Q: The target is a WXG100 family type VII secretion target from Paenibacillus. How does the starting minibinder sit on it?

Target: MPSAGEIRRKAAGVRAITEDIRRETSKYQRMVNDVTTWWKGEAGTSFKTGYEGIQHDIRILLRNLDSLESKVKNNLANAVERAEEQRRREAMERQGMSAMRQ

Starting design: DDDDDDDDDELARRLEPYFRREARRDGISVGDAIRRFDRLVTLLFRRGRLSRSLYRRLKKALERLLAAQ

Predicted structure:
Amino acid sequence: MPSAGEIRRKAAGVRAITEDIRRETSKYQRMVNDVTTWWKGEAGTSFKTGYEGIQHDIRILLRNLDSLESKVKNNLANAVERAEEQRRREAMERQGMSAMRQ
Amino acid sequence: DDDDDDDDDELARRLEPYFRREARRDGISVGDAIRRFDRLVTLLFRRGRLSRSLYRRLKKALERLLAAQ
């Protein structure tokens, strides 16, 4: 069973990938914005429209990665910690119960 | 309709200043900036977002710019 710390490290990995994608995408966006300022006509419009389709797909991917990071970090790691704490408390109760027995 | 291809040389000349600006801003070579855009063009074509004709024109312009580096 993975530890809460292991789970949180995996969430940080998802965050790092998400930020890398954001950084690369914003570089493409600047280039596309600059190019489409002067590149008019059918070919320029077609390129802009093609990029906007991919931009939409990337935006959805980034939203899903943000949600995945949040679920892993806040839901799964916390659930593992609660389970570990409960097992520790139960073990301490058994140890205390044993100490009380004659 | 019949003169779309006359813009290929103009496309290369127009793109070069943007690659030089991007390279300076990001601290990378001009060739690296061109290769970044080339990856975007390839992605758009593979995803069916560019016609074959436009893809070939862009690849030709980027190849010319890379050769000049």
């Amino acid at each position: 069973m993975p530890s809460a710390g292991e789970i949180r490290r995996k969430a940080a990995g998802v965050r790092a990938i998400t930020e890398d994608i954001r950084r690369e995408t914003s570089k493409y966006q600047r280039m596309v914005n600059d190019v489409t300022t002067w590149w008019k006509g059918e070919a320029g419009t077609s390129f802009k429209t093609g990029y906007e389709g991919i931009q939409h797909d990337i935006r959805i991917l980034l939203r899903n990665l943000d949600s995945l990071e949040s679920k892993v970090k806040n839901n799964l790691a916390n659930a593992v910690e609660r389970a570990e704490e409960q097992r520790r408390r139960e073990a301490m109760e058994r140890q205390g119960m044993s100490a009380m027995r004659q | 309709d019949d003169d779309d291809d006359d813009d290929d040389d103009e496309l290369a000349r127009r793109l070069e200043p943007y690659f030089r600006r991007e390279a300076r801003r990001d601290g990378i070579s001009v060739g690296d900036a061109i290769r970044r855009f080339d990856r975007l063009v390839t992605l758009l074509f593979r995803r069916g977002r560019l016609s074959r004709s436009l893809y070939r024109r862009l690849k030709k312009a980027l190849e010319r710019l890379l050769a000049a580096q």

A: Its three helices cover a largely helical, aromatic-rich surface. Helix 1 lies against the target's Trp38 and Trp39 and reaches its Arg30. Helix 2 covers target Tyr28, Met31, Phe47, Tyr51 and Ile54, the following loop reaches target Asp57, and helix 3 returns over Phe47 and Trp39. All structures and binding outcomes here are predicted, not measured. Each design is made from, and compared with, the best so far, called the baseline.

Q: Binder Asp3, in helix 1, has no steady target contact. Does Asp3Gly raise, lower or preserve predicted binding?

A: It roughly preserves it, as might be expected away from the interface, although the variant's placement is uncertain. The baseline stays.

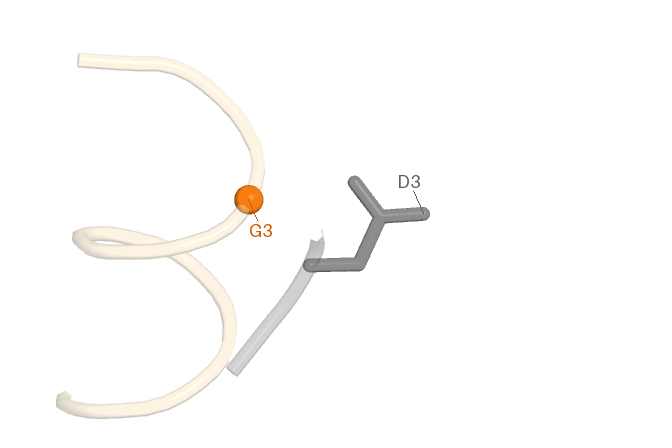
Asp3Gly is shown with the old residue gray and the new orange; target residues, otherwise blue, are too distant to appear. Dashes in these pictures mark polar contacts in a single prediction; a bond that most other predictions lack is treated as absent in the text.

Q: Binder Leu44 touches target Phe47 and Ile54, while binder Arg49 lies along Gly50, Gly53 and Ile54 and pairs with Asp57. True or false: Leu44Asn/Arg49Thr and the baseline are predicted to bind about equally.

A: False; the variant is predicted to bind worse, and has no reliable pose. Short polar side chains probably sacrifice nonpolar contact and the salt bridge.

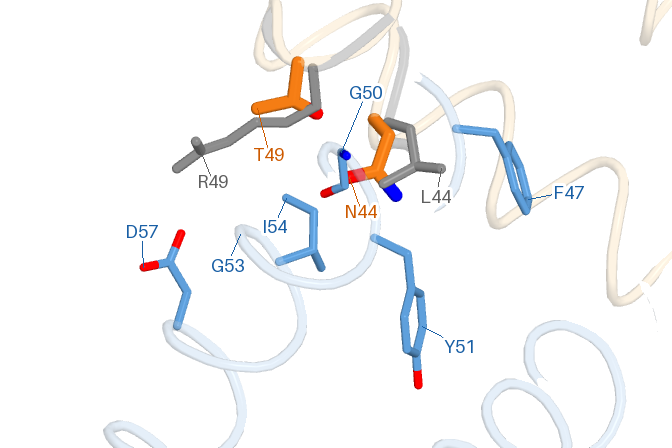
Leu44Asn/Arg49Thr is shown with target Phe47, Ile54 and Asp57.

Q: Binder Glu22 forms a salt bridge with target Arg30, and binder Arg39 grazes Tyr28. How does Glu22Lys/Arg39Gly compare with the baseline?

A: It is predicted to underperform, with no clear placement. Lysine may repel Arg30, and glycine may loosen helix 2.

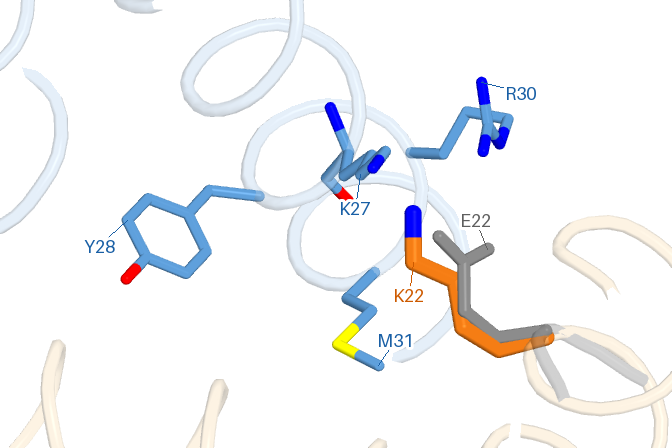
Glu22Lys is shown with target Lys27, Tyr28, Arg30 and Met31.

Q: What would you expect from Arg49Val alone, replacing the loop arginine that pairs with target Asp57?

A: Weaker predicted binding. The pose is unresolved, but valine cannot form that salt bridge and is probably too short to cover the same surface.

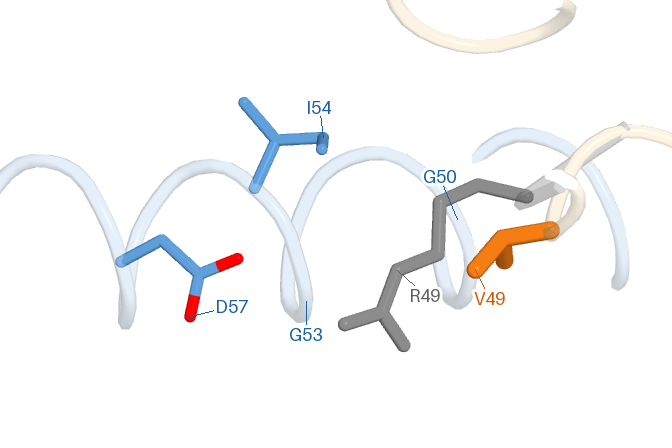
Arg49Val is shown with target Gly50, Gly53, Ile54 and Asp57.

Q: Binder Arg57, in helix 3, only brushes target Ala43. Does Arg57His undermine the baseline?

A: No, it keeps pace in the prediction, and is not adopted. Histidine makes no steady contact, suggesting that the arginine's light touch matters little. Elsewhere, binder Phe37 gains target Tyr28, while binder Leu15 loses Val35 and Trp38.

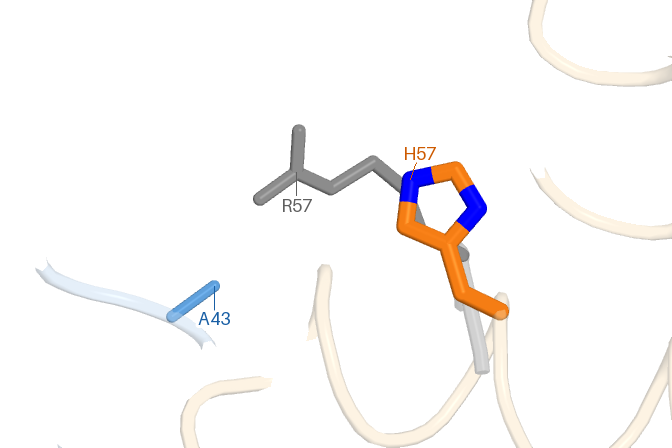
Arg57His is shown with target Ala43.

Q: Binder Glu22 pairs with target Arg30, and the loop's Leu50 rests on target Phe47. Does Glu22Val/Leu50Phe raise predicted binding?

A: It doesn't; it lowers it, and no dependable pose emerges. The lost charge pair, crowding by the new ring, or both could be responsible.

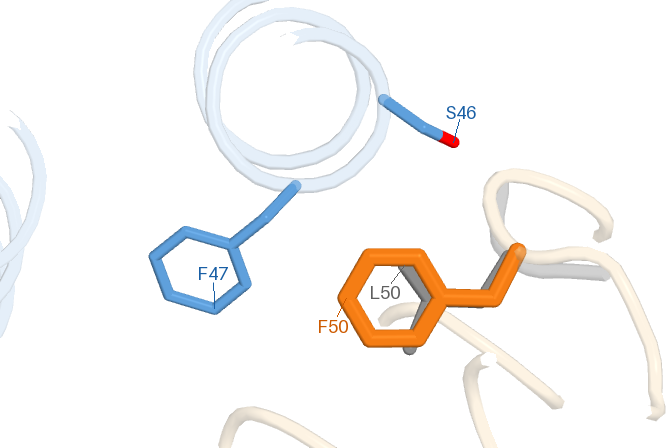
Leu50Phe is shown with target Ser46 and Phe47.

Q: Binder Arg14 lies against target Trp38, and binder Arg36 against Tyr28 and the like-charged Lys27. Does Arg14Val/Arg36Asn raise, lower or preserve predicted binding?

A: It lowers it, leaving the contacts uncertain. Losing two long side chains that cover aromatic rings may outweigh any relief from repulsion.

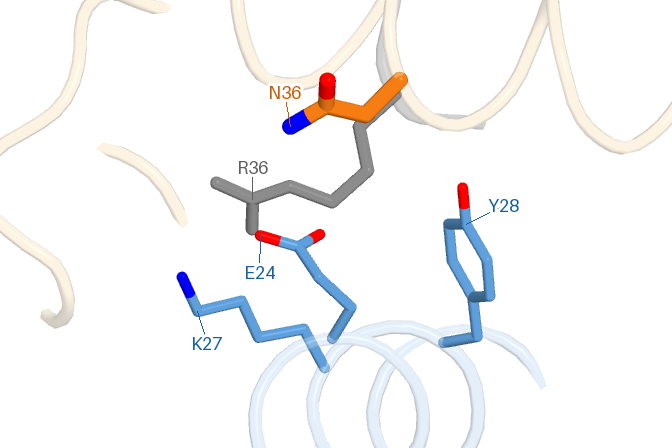
Arg36Asn is shown with target Glu24, Lys27 and Tyr28.

Q: Arg14Phe/Phe19Leu replaces that arginine on target Trp38 and a helix 1 phenylalanine that skims target Met31. True or false: predicted binding stays about equal.

A: False; it is computed to be worse. Without a trustworthy pose the cause is unclear, though a rigid ring may fit position 14 poorly, or Phe19 may support the binder's fold.

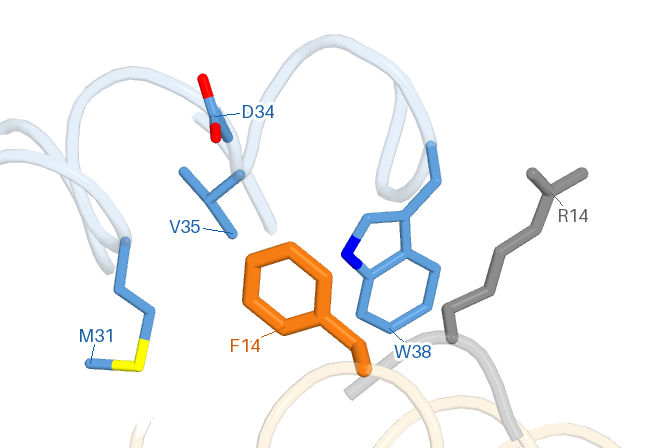
Arg14Phe is shown with target Asp34, Val35 and Trp38.

Q: Binder Tyr18 touches and hydrogen-bonds to target Asp34, through that residue's backbone, and to Trp38, which Arg14 also touches. How does Arg14Tyr/Tyr18Arg compare with the baseline?

A: It is expected to underperform, and its position is uncertain. The swap keeps the composition but probably breaks the geometry around Trp38.

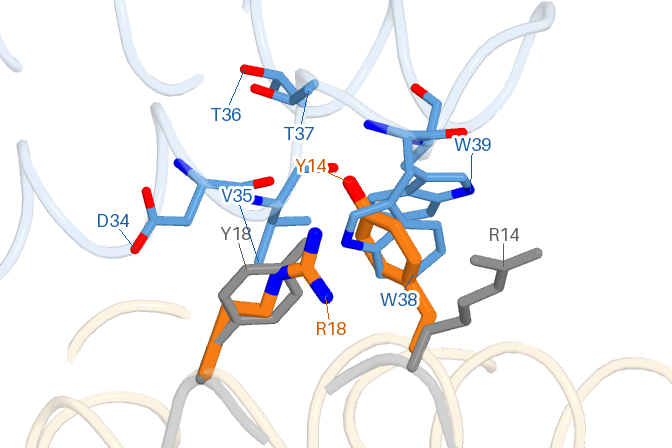
Arg14Tyr/Tyr18Arg is shown with target Asp34, Val35, Trp38 and Trp39.

Q: Binder Leu44, in helix 2, sits on target Phe47 and Ile54. What would you expect Leu44Met to do to binding?

A: Strengthen it, by prediction, so this becomes the baseline. Methionine keeps both contacts and adds target Gly50 and Tyr51, probably because its flexible, unbranched chain reaches the hollow beside the glycine. Binder Leu43 also gains target Ile54 and binder Arg39 pairs with Glu24, although binder Glu22 nears the like-charged Asp34.

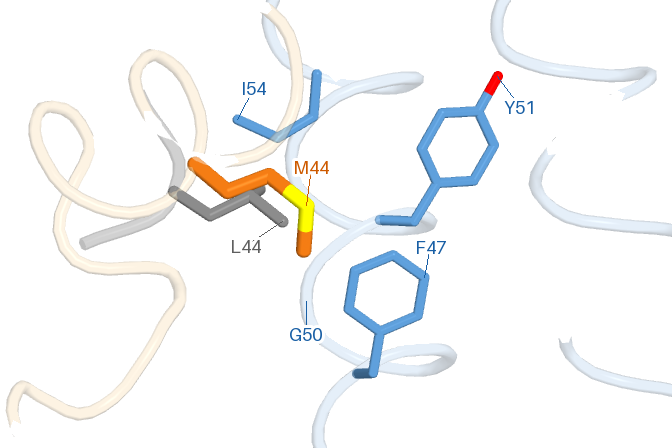
Leu44Met is shown with target Phe47, Gly50, Tyr51 and Ile54.

Q: Binder Met44 now occupies that hollow, and binder Asp26 pairs with target Arg30. Does Asp26Thr/Met44Tyr undermine the baseline?

A: Yes, predicted binding is far worse, with no credible pose. Tyrosine may be too bulky for the hollow, while threonine gives up the charge facing Arg30.

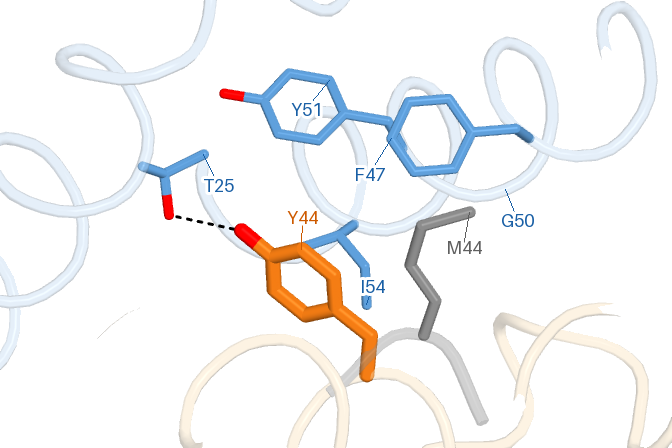
Met44Tyr is shown with target Phe47, Gly50, Tyr51 and Ile54.

Q: Binder Ile34 has no steady target contact, and Leu58, in helix 3, touches target Trp39 and Phe47. Does Ile34Leu/Leu58Tyr raise predicted binding?

A: It doesn't; it lowers it. Leu34 stays off the target and Tyr58 keeps both partners, but helix 1's contacts shift. Binder Leu15 trades target Val35 and Trp38 for Met31; binder Tyr18 gains Met31 and a hydrogen bond to Asp34 but loses the one to Trp38. That looser hold on Trp38 may be the cost.

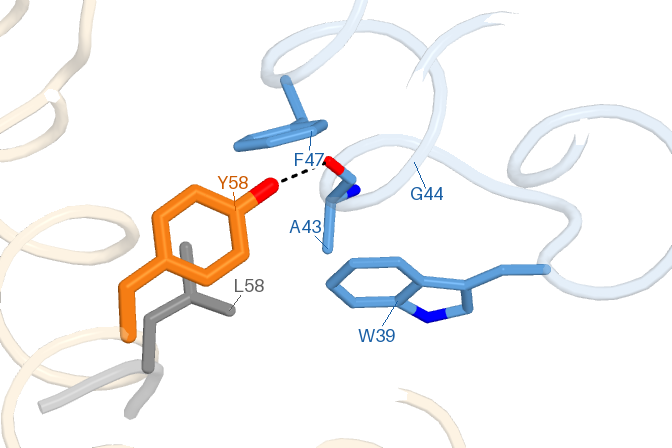
Leu58Tyr is shown with target Trp39, Ala43 and Phe47.

Q: Binder Asp3 is away from the interface, and binder Arg57 grazes target Ala43. Does Asp3Gly/Arg57Met raise, lower or preserve predicted binding?

A: It raises it, and both mutations join the baseline. Gly3 makes no steady contact, while Met57 lightly touches target Trp39 and Ala43. A nonpolar chain may suit that edge, and Asp3Gly alone is neutral in the starting design, but such faint contacts explain little and Arg57Met is not tested alone.

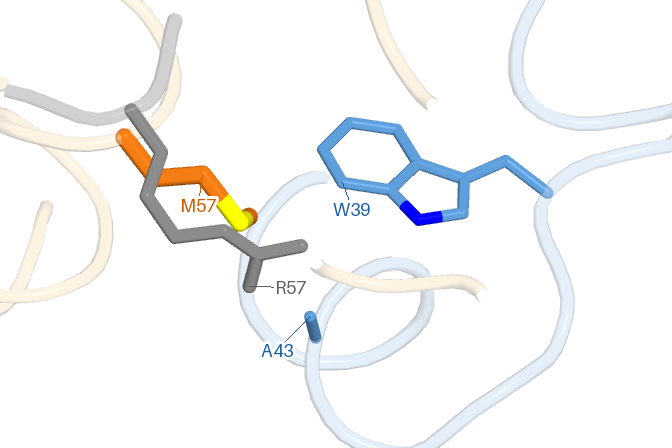
Arg57Met is shown with target Trp39 and Ala43.

Q: Binder Leu11, in helix 1, nestles against target Trp38 and Trp39. True or false: Leu11Tyr and the baseline are predicted to bind about equally.

A: False; the variant is predicted to bind worse. Tyrosine keeps both partners and adds a hydrogen bond to Trp39, so the contacts do not explain the loss.

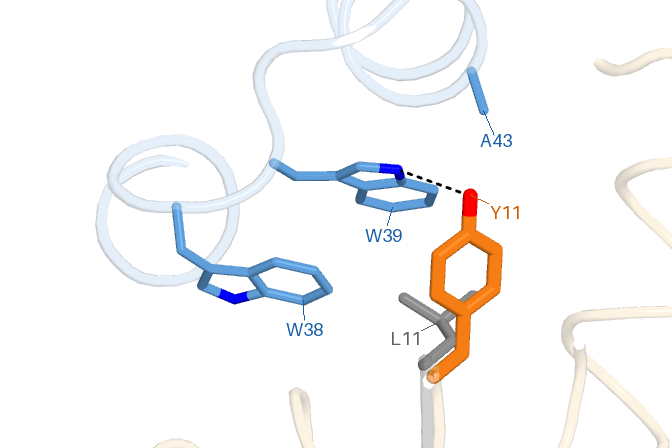
Leu11Tyr is shown with target Trp38, Trp39 and Ala43.

Q: Binder Pro17 has no steady target contact; binder Arg36 touches target Lys27 and Tyr28, close to the positive charges of Lys27 and Arg30. How does Pro17Ala/Arg36Glu compare with the baseline?

A: It is predicted to outperform it, and both mutations carry forward. Glu36 forms a salt bridge with target Lys27 and touches Met31, though binder Leu15 loses Val35. Turning repulsion into attraction plausibly helps, and Ala17, still off the target, may steady helix 1. Their shares cannot be separated.

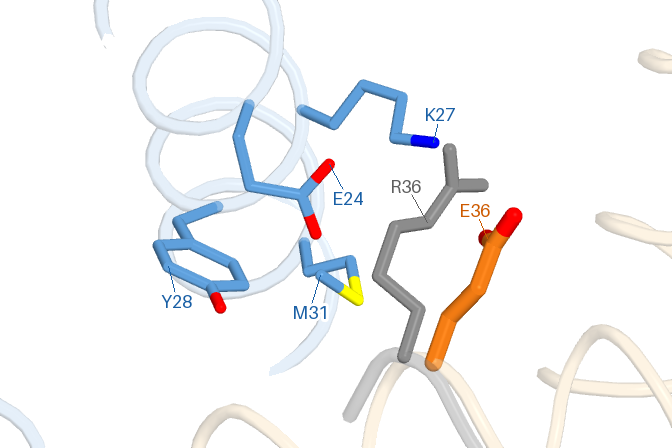
Arg36Glu is shown with target Lys27, Tyr28 and Met31.

Q: Binder Gly31, in helix 2, lacks steady target contact, and binder Arg49 still spans target Gly50, Gly53 and Ile54 to reach Asp57. What would you expect from Gly31Ser/Arg49His?

A: Little change in predicted binding, so the baseline stays. Ser31 gains no contact. Histidine covers the same residues and hydrogen-bonds to Asp57, which may substitute for the salt bridge as valine cannot.

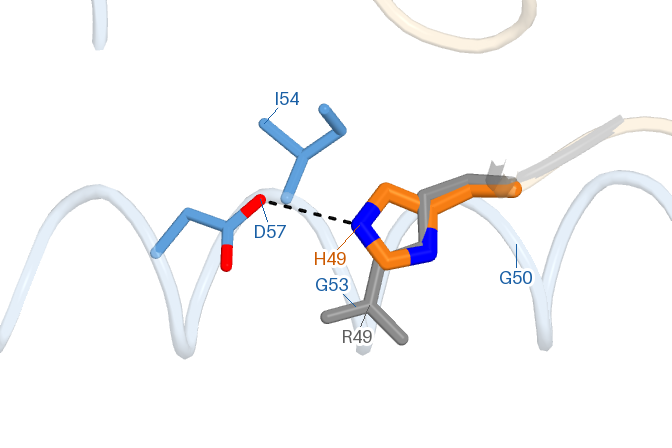
Arg49His is shown with target Gly50, Gly53, Ile54 and Asp57.

Q: Binder Asp26 pairs with target Arg30, and binder Met44 contacts Phe47, Gly50, Tyr51 and Ile54. Does Asp26Gln/Met44Phe undermine the baseline?

A: Yes, modelled binding is far worse. Gln26 loses the salt bridge. Phe44 keeps methionine's partners, but binder Leu40 trades target Tyr51 for Met31, and binder Leu54 loses Ser46 and Phe47. The ring may wedge its neighbours away, though the lost charge could matter as much.

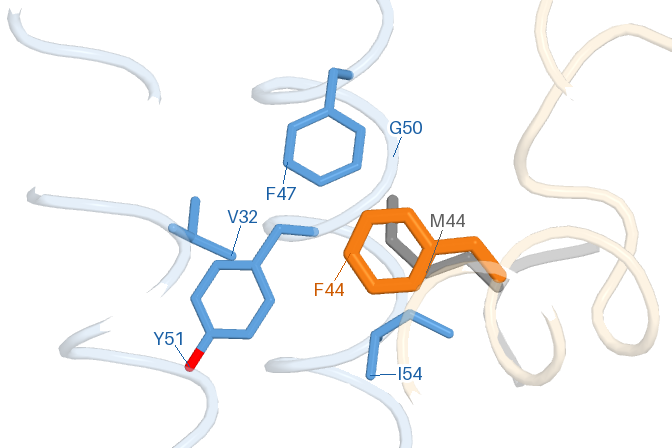
Met44Phe is shown with target Phe47, Gly50, Tyr51 and Ile54.

Q: Which design is best overall?

A: Asp3Gly/Pro17Ala/Arg36Glu/Leu44Met/Arg57Met, which has a confidently modelled interface and is predicted to bind far better than the start.

Its sequence: DDGDDDDDDELARRLEAYFRREARRDGISVGDAIREFDRLVTLMFRRGRLSRSLYRMLKKALERLLAAQ

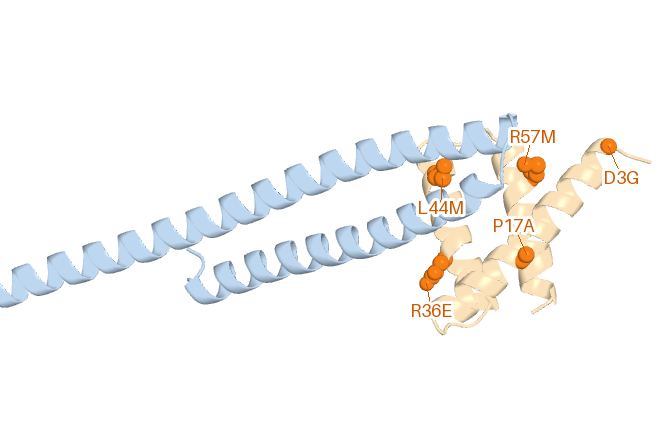
The final complex shows the target pale blue, the binder pale orange and the mutated side chains as orange spheres.

Q: What does this target want from a binder?

A: The predictions favor a nonpolar centre with complementary charges around it. Binder Leu11, Leu15, Leu54 and Leu58 cover the target's tryptophan pair, with Arg14 and Tyr18 alongside, while binder Phe37, Leu40, Leu43 and Leu50 cover the patch around Tyr28, Phe47 and Tyr51. Flexible methionine at binder position 44 is the one gain traced to a single mutation.

At the rim, they favor acidic residues at binder positions 22, 26 and 36, facing target Arg30 and Lys27, and a side chain at 49 that both covers Ile54 and bonds to Asp57. Alanine at 17 and methionine at 57 may help too.

They disfavor valine at binder position 49 and tyrosine at 11. On the less certain evidence of paired mutations, they also discourage aromatic rings at 44, 50 and 58, replacing Arg14 or Tyr18, and removing the acids that face target Arg30.